An exposed phenylalanine juts from a helix of YbeY, an endoribonuclease from Gammaproteobacteria, beside a sheet of mixed oily and polar side chains. An 83-residue minibinder is modelled against this surface. All structures here are predictions, and every effect on binding is judged from a computer model of the interface, not measured.

Target sequence: MLQVDINQQASLPDAIDESQLCAWIKSAYLEQQSPVAAEVSVAIVEPHTIQALNAEFREQEKPTNVLAFPAGDTAQGETRHLGDIVLCAAIIEREAMDQRKHSAFHWAHMAVHGMLHLQGYDHIEAGQAARMENLEIKLLAGLGIANPYSHELAN

Starting binder: MPRMSAAALEREGKKLLAVFRLNLEGFEQRAAKSSSLEQWERRLRNMERKAAAYPDNEILRELIRKLRETLAEQREAVREMER

Here is the predicted structure of the unmutated complex.
């Protein structure tokens, strides 16, 4: 049901390819039972590109690893475009290294995170954050990926 | 179903223009290019439909013009590749 368009302006890391990224994006689509066709656009970009988008739309305070641009309303009966996800390869790889996460697992988390934003989730308020994080954990578990939030700051 | 305010629609249009420019630059070089243009044409039509509620809004008119221009340039680039 979901068509994924991937635009690699920057290369994906060796650990993942487009097919795998596409599968992660599709796994996070919550309306898979809907008879309405849906589509999403994903761009993999360099740091200067995502920084310019972030500055223009003042989406500051969040790391510039991923941006989500939810689409507005779509006419009834037409293909539903969910919106756009922009992923910065260099920043995502840096974060995986800094957090000592497997590259593919961190990419999967970013893909799921962006998809949930397109579907109306956010984490600005604590209650909303808990709902979104719990859903991320569930979706990633279905992909065989450990809870990305299990590294609580108990150390 | 409440209609989006003019200001909210202006913000939506600015974001759409940014992703148009991001995704349509070099589009003719990617596989499956014809189906991808159709999605962008649908997004333009949808934006035009919503903007029709504000026919005197100069910001929306200019955004629509820029969206049309970006898409038209890419359609011409695809035609040139096919020759």
């Amino acid at each position: 049901m979901l068509q994924v368009d991937i635009n690699q302006q920057a290369s994906l890391p060796d650990a993942i390819d487009e097919s795998q990224l596409c599968a992660w994006i599709k796994s996070a689509y919550l309306e898979q039972q809907s008879p309405v066709a849906a589509e999403v656009s994903v761009a993999i970009v360099e740091p200067h590109t995502i920084q310019a988008l972030n500055a223009e739309f003042r989406e500051q305070e969040k790391p510039t690893n991923v941006l989500a641009f939810p689409a507005g309303d779509t006419a009834q009966g037409e293909t539903r475009h969910l919106g756009d996800i922009v992923l910065c390869a260099a920043i995502i790889e840096r974060e995986a290294m800094d957090q000592r996460k497997h590259s593919a697992f961190h990419w999967a988390h970013m893909a799921v995170h962006g998809m949930l934003h397109l579907q109306g989730y956010d984490h600005i308020e604590a209650g909303q954050a808990a709902r979104m994080e719990n859903l991320e954990i569930k979706l990633l578990a279905g992909l065989g990926i450990a809870n990305p939030y299990s590294h609580e700051l108990a150390n | 179903m409440p209609r989006m305010s003019a200001a909210a629609l202006e913000r939506e249009g600015k974001k759409l223009l940014a992703v148009f420019r991001l995704n349509l630059e070099g589009f003719e070089q990617r596989a499956a290019k014809s189906s991808s243009l159709e999605q962008w044409e649908r997004r333009l039509r949808n934006m035009e439909r919503k903007a029709a509620a504000y026919p005197d809004n100069e910001i929306l008119r200019e955004l629509i013009r820029k969206l049309r221009e970006t898409l038209a340039e890419q359609r011409e680039a695809v035609r040139e590749m096919e020759r």

Each round makes swaps in the binder and is compared with the parent sequence, the best design so far.

## Round 1: Arg30 and Asn46

We begin with methionine in place of Arg30, which pairs with target Asp5 and Asn7, and glutamine in place of Asn46, which hydrogen-bonds to target Asp73's backbone. Predicted binding is greatly reduced. The binder shifts, Met30 finds no steady partner, and Gln46 turns to target Glu39 and His81. Losing two polar anchors probably unseats it.

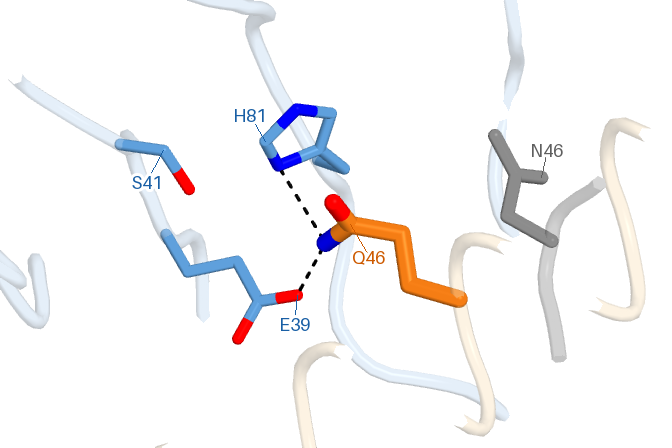
Gln46 near target Glu39, Ser41 and His81, with the old binder overlaid (old side chain gray, new orange, target blue). Dashes in these pictures mark polar contacts in a single prediction; only those that persist from model to model count as bonds in the text.

## Round 2: Ala18 and Arg49

Next come valine in place of Ala18, which touches target Phe57, and asparagine in place of Arg49, which rests on target Ala75. This is expected to be a weaker binder. Val18 gains no new partner, while Asn49, probably too short, loses its contact.

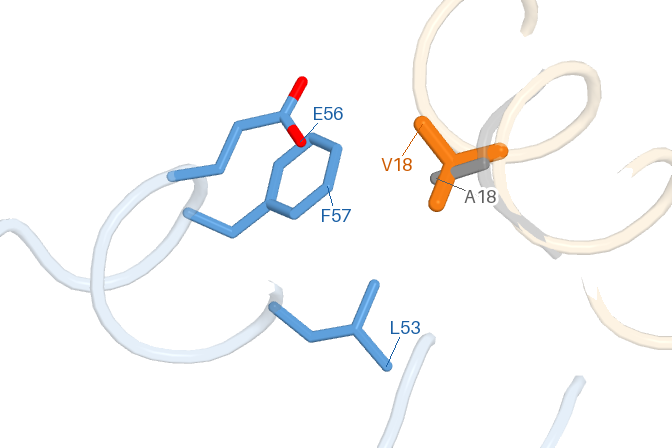
Valine replacing Ala18, beside target Leu53, Glu56 and Phe57.

## Round 3: Ala18, Leu22 and Asn23

Leucine goes in place of Ala18, isoleucine in place of Leu22 and valine in place of Asn23. The originals meet target Phe57, Ala43 and Gln9, and Asn7, respectively. The design is far less likely to bind, by the model. Leu18 and Ile22 reach target Leu53, but Val23's side chain cannot hydrogen-bond, and Arg30 also leaves target Asn7. The added packing apparently cannot compensate.

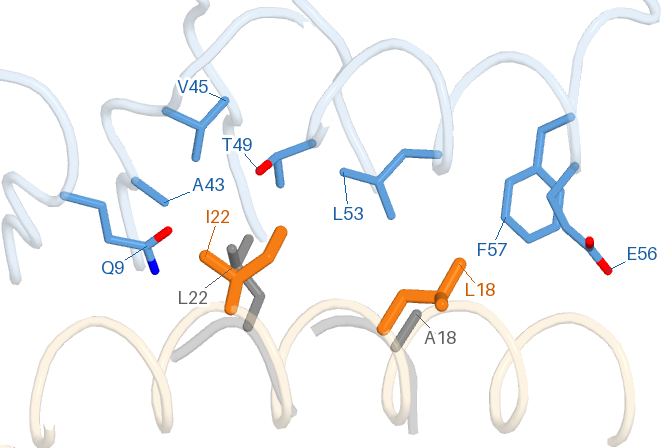
Ile22 and Leu18 near target Gln9, Thr49, Leu53 and Phe57.

## Round 4: Lys15, Val19 and Lys50

This round has valine in place of Lys15, methionine in place of Val19 and arginine in place of Lys50. Lys15 lies on target Phe57 and Phe69 and pairs with Glu59, Val19 touches target Phe69 and Asp84, and Lys50 hydrogen-bonds to target Asp73's backbone.

Predicted binding is improved, and this becomes the parent sequence. Val15 keeps both aromatic contacts, Met19 additionally reaches target Leu53 and Val86, and Arg50 rests on target Gly72. Methionine's flexible length plausibly fills the hydrophobic patch better, though no swap is tested alone.

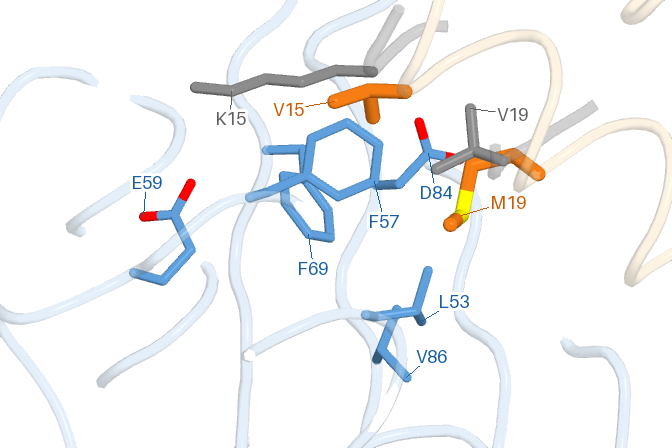
Met19 and Val15 among target Leu53, Phe57, Phe69 and Val86.

## Round 5: Lys14, Arg30 and Asn46

Now we try arginine in place of Lys14 (on target Phe57), glutamate in place of Arg30 (now on target Gln8 and Gln9) and aspartate in place of Asn46 (bonded to target Asp73). The model expects a much weaker binder. Arg14 pairs with target Glu56, but Glu30 only grazes the target, and Asp46 ends up near target Glu39 in a shifted pose. Charge repulsion may contribute.

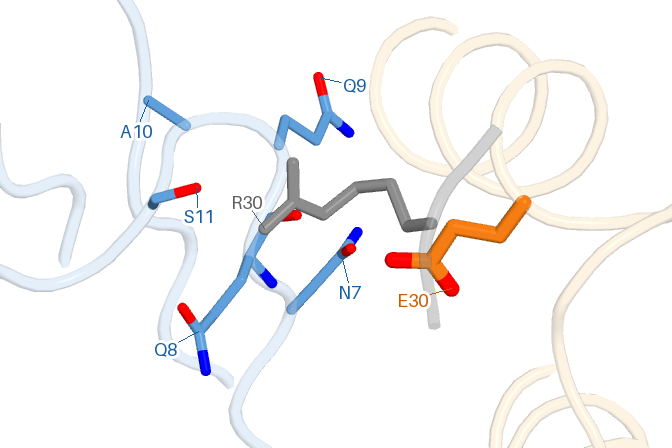
Glutamate replacing Arg30, near target Asn7, Gln8 and Gln9.

## Round 6: Gln39, Arg43 and Arg50

The swaps are proline in place of Gln39, glutamate in place of Arg43 and leucine in place of Arg50. Gln39 bonds to target Ser41, Arg43 to target His81 and Asp84, and Arg50 touches target Gly72. Predicted binding is sharply reduced, with no reliable placement of the binder. Glutamate would likely repel target Asp84, and proline cannot supply glutamine's hydrogen bond.

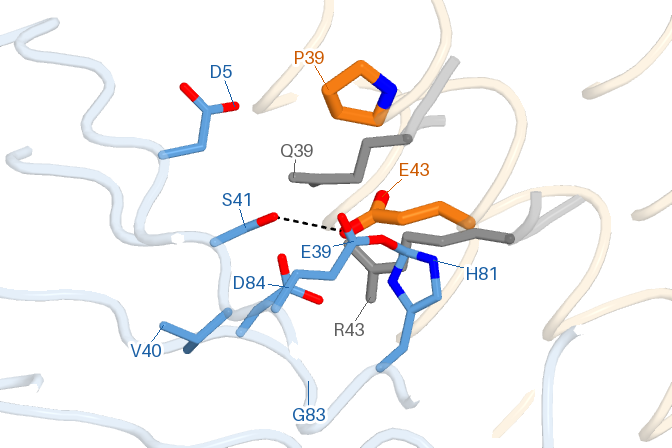
Pro39 and Glu43 with target Glu39, Ser41, His81 and Asp84.

## Round 7: Arg30 and Arg50

Tyrosine goes in place of Arg30, which meets target Gln8 and Gln9, and aspartate in place of Arg50, which meets target Gly72. Predicted binding is essentially unchanged, so the parent sequence stays. Tyr30 lies along target Asp5 to Asn7, and Asp50 bonds to target Ala75's backbone. These gains may offset hydrogen bonds lost by binder Gln39 and Asn46.

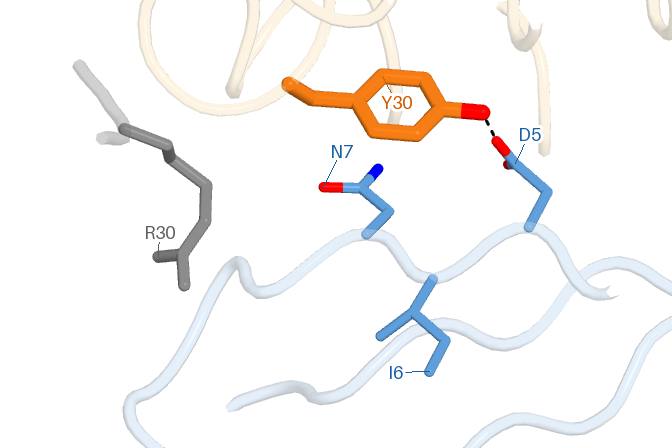
Tyr30 beside target Asp5, Ile6 and Asn7, with the old binder overlaid.

## Round 8: Glu12 and Met19

Here we have aspartate in place of Glu12, which touches target Ala71 and bonds to Gly72's backbone, and glutamine in place of Met19, from the hydrophobic patch. Binding becomes far less likely, by the model, which settles on no convincing pose. Glutamine's polar amide probably suits the oily patch poorly, and aspartate may fall short of the loop.

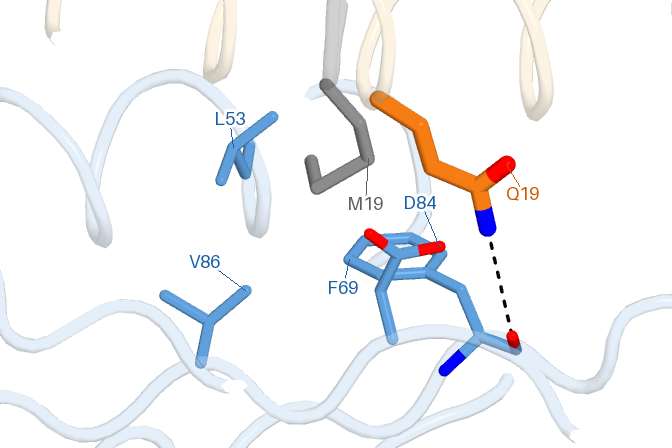
Glutamine replacing Met19, with target Leu53, Phe69, Asp84 and Val86.

## Round 9: Glu12 and Arg30

Phenylalanine goes in place of Glu12, by target Gly72, and glutamate in place of Arg30, by target Gln8. A much weaker binder is expected. Phe12 covers target Pro70 to Gly72 without the hydrogen bond, and Glu30 has no lasting contact. The pose shifts much as in round 5, casting suspicion on the shared Glu30.

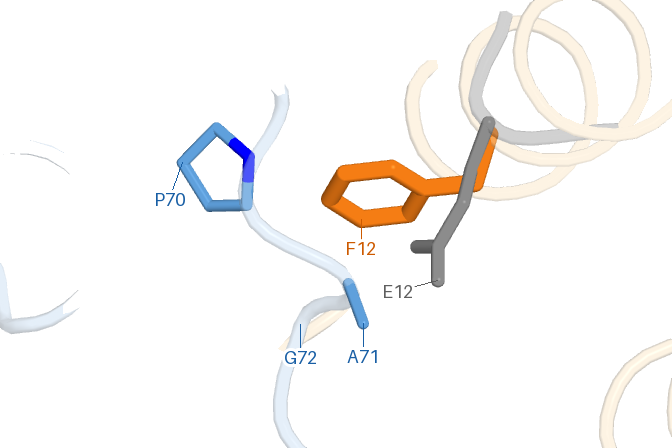
Phenylalanine replacing Glu12, beside target Pro70, Ala71 and Gly72.

## Round 10: Ala18, Met19 and Arg49

We test arginine in place of Ala18, glutamine in place of Met19 and asparagine in place of Arg49, whose respective contacts include target Phe57, Phe69 and Ala75. Predicted binding is greatly reduced, and the binder cannot be placed with confidence. As in round 8, a polar residue in the hydrophobic patch is a likely cause.

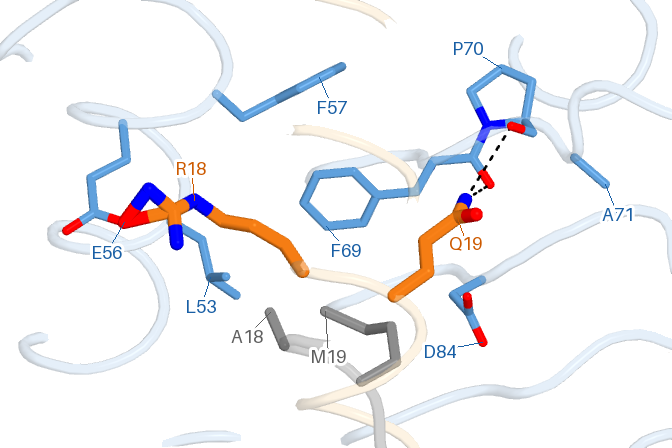
Gln19 and Arg18 with target Leu53, Phe57 and Phe69.

## Round 11: Ala18 and Arg43

This design has glutamate in place of Ala18, beside target Phe57, and lysine in place of Arg43, which holds target His81 and Asp84. It is far less likely to bind, by the model. The pose shifts, with Glu18 near the like-charged target Glu56 and Lys43 pairing with target Asp5. Positive charge alone may not reproduce arginine's branched hydrogen bonding.

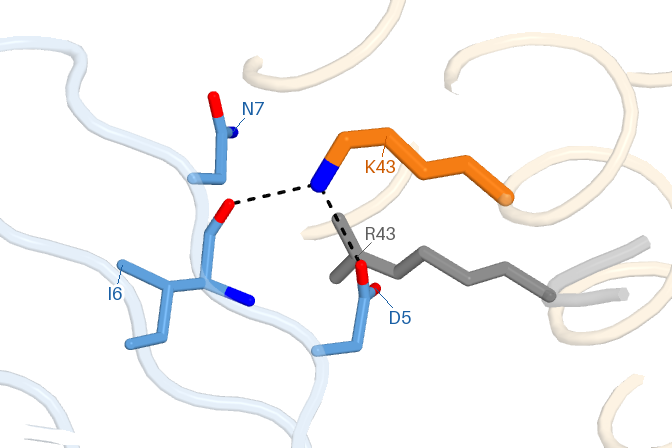
Lys43 near target Asp5, Ile6 and Asn7, with the old binder overlaid.

## Round 12: Met4 and Glu38

Glutamine goes in place of Met4, in a loop, and proline in place of Glu38, early in the second helix. Neither original touches the target steadily. Predicted binding is greatly improved, making this the parent sequence.

The new residues make no steady contact either, but binder Ala31 now nestles against target Gln8 and Gln9, forming a backbone-to-backbone hydrogen bond with Gln8. Proline often suits a helix's first turn and may steady the preceding loop, although the swaps' own contacts explain nothing and either could be responsible.

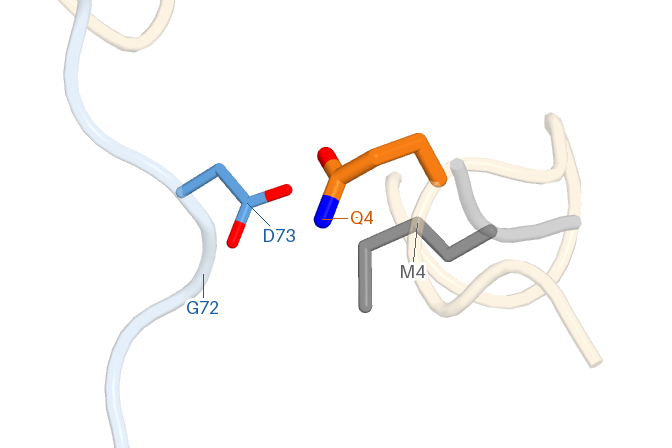
Glutamine replacing Met4, with target Gly72 and Asp73.

## Round 13: Glu25, Arg43 and Arg49

Next are arginine in place of Glu25, glutamine in place of Arg43 and lysine in place of Arg49. Glu25 brushes target Gln9, Arg43 holds target Ser41, His81 and Asp84, and Arg49 pairs with target Glu78. The result is expected to be a far weaker binder. Arg25 stays peripheral, Gln43 moves to target Asp5, and Lys49 disengages. Losing both salt bridges is a plausible reason.

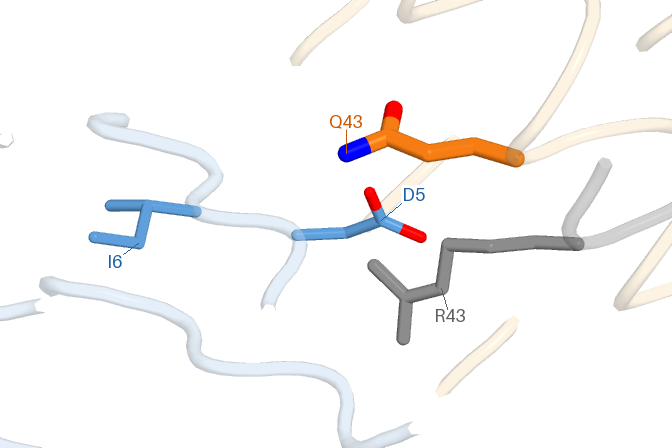
Gln43 near target Asp5 and Ile6, with the old binder overlaid.

## Round 14: Glu12 and Lys14

We put leucine in place of Glu12, bonded to target Gly72, and methionine in place of Lys14, which skims target Phe57. Predicted binding is much reduced. Leu12 touches target Ala71 and Met14 target Phe57, but the binder shifts and Ala31 lets go. Glu12's hydrogen bond may help fix the orientation.

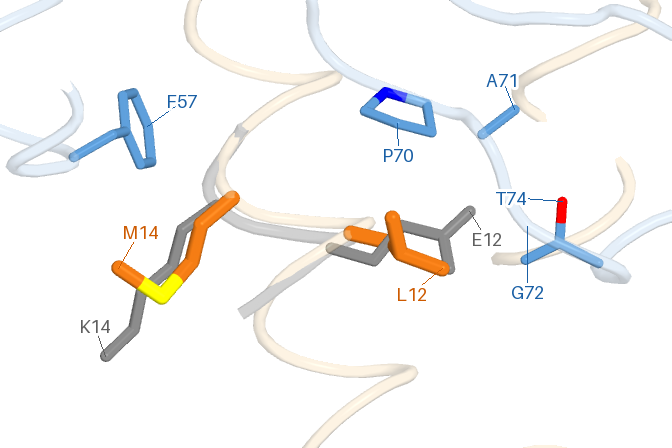
Leu12 and Met14 with target Phe57, Ala71 and Gly72.

## Round 15: Gln29 and Arg43

Tyrosine goes in place of Gln29, which grazes target Gln9, and leucine in place of Arg43, partner of target Asp84. By the model, binding is much less likely. In a displaced pose, Tyr29 finds no partner and Leu43 only brushes target Ser41. A hydrocarbon side chain presumably cannot satisfy this polar cluster.

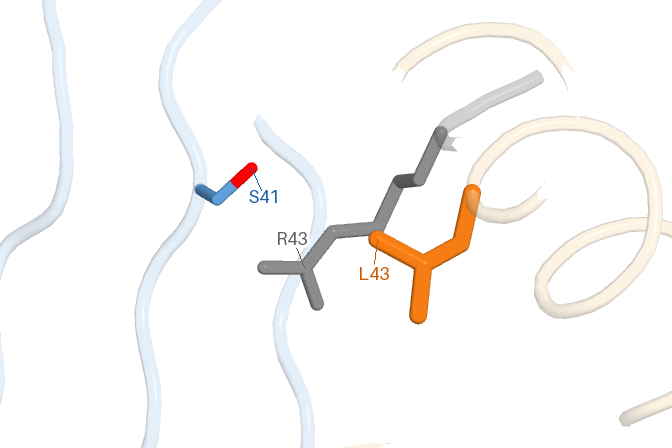
Leu43 near target Ser41, with the old binder overlaid.

## Round 16: Glu12, Gln39 and Arg42

Now come phenylalanine in place of Glu12 (bonded to target Gly72), arginine in place of Gln39 (bonded to target Ser41 and His81) and lysine in place of Arg42 (paired with target Glu39). The model predicts a much weaker binder. Phe12 packs without hydrogen bonding, while Arg39 moves to target Glu18 and Lys42 to target Gln3. These new partners seem to come at the cost of the original pose.

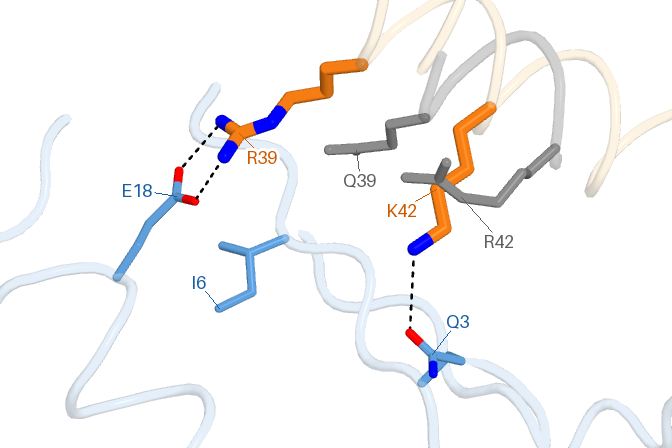
Arg39 and Lys42 near target Gln3, Ile6 and Glu18, with the old binder overlaid.

## Round 17: Arg43 and Asn46

Asparagine goes in place of Arg43, which holds target His81 and Asp84, and leucine in place of Asn46, bonded to target Asp73. Predicted binding is greatly reduced. The binder shifts, Asn43 scarcely reaches the target, and Leu46 leans on target Glu39. Arg50 takes over target His81 and Asp84, apparently without making up the loss.

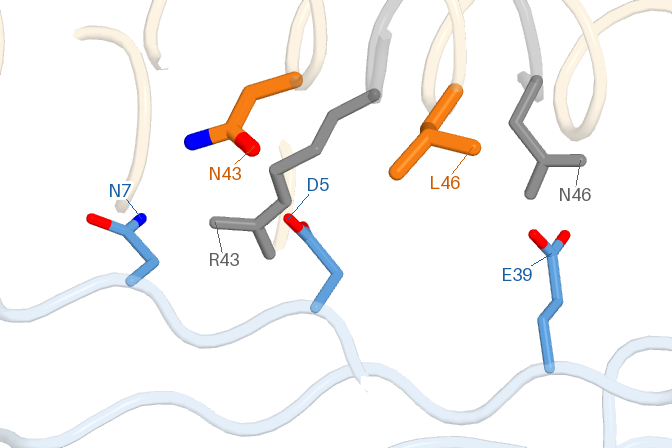
Asn43 and Leu46 near target Asp5, Asn7 and Glu39, with the old binder overlaid.

## What the predictions favor

The best design comes from round 12 and carries Gln4, Val15, Met19, Pro38 and Arg50. Its interface is modelled confidently, and its predicted binding is greatly improved over the start.

Final binder: MPRQSAAALEREGKVLLAMFRLNLEGFEQRAAKSSSLPQWERRLRNMERRAAAYPDNEILRELIRKLRETLAEQREAVREMER

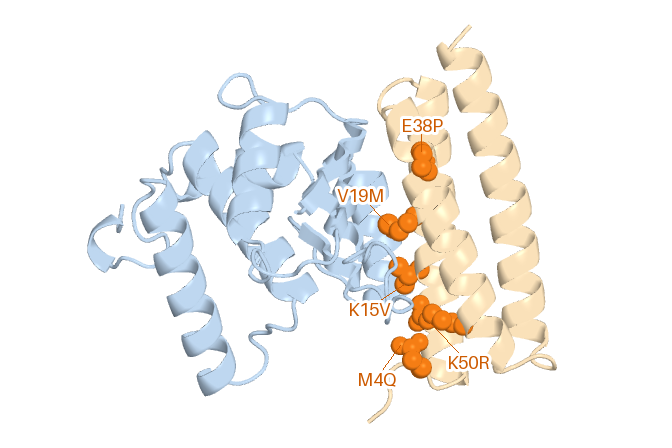
The final complex, target pale blue and binder pale orange, with changed side chains as orange spheres.

On the binder's first helix, the predictions favor hydrophobic Val15, Met19 and Leu22, with a small Ala18, against target Leu53, Phe57, Phe69, Val86 and Ala43. Glu12 adds a hydrogen bond to target Gly72, and the loop at Ala31 meets the backbone of target Gln8.

On the second helix, they favor polar and basic side chains. Arg43 engages target Ser41, His81 and Asp84, and every design replacing it fares far worse, though always alongside other swaps. Gln39 and Asn46 supply hydrogen bonds, while Arg42 and Arg49 pair with target Glu39 and Glu78. Position 50 appears more tolerant.

The predictions argue against a polar residue at binder position 19, acids at 18, 30, 43 or 46, and trading hydrogen bonds for oily bulk. They also suggest that residues outside the interface deserve attention, since these may shape how the rest fits.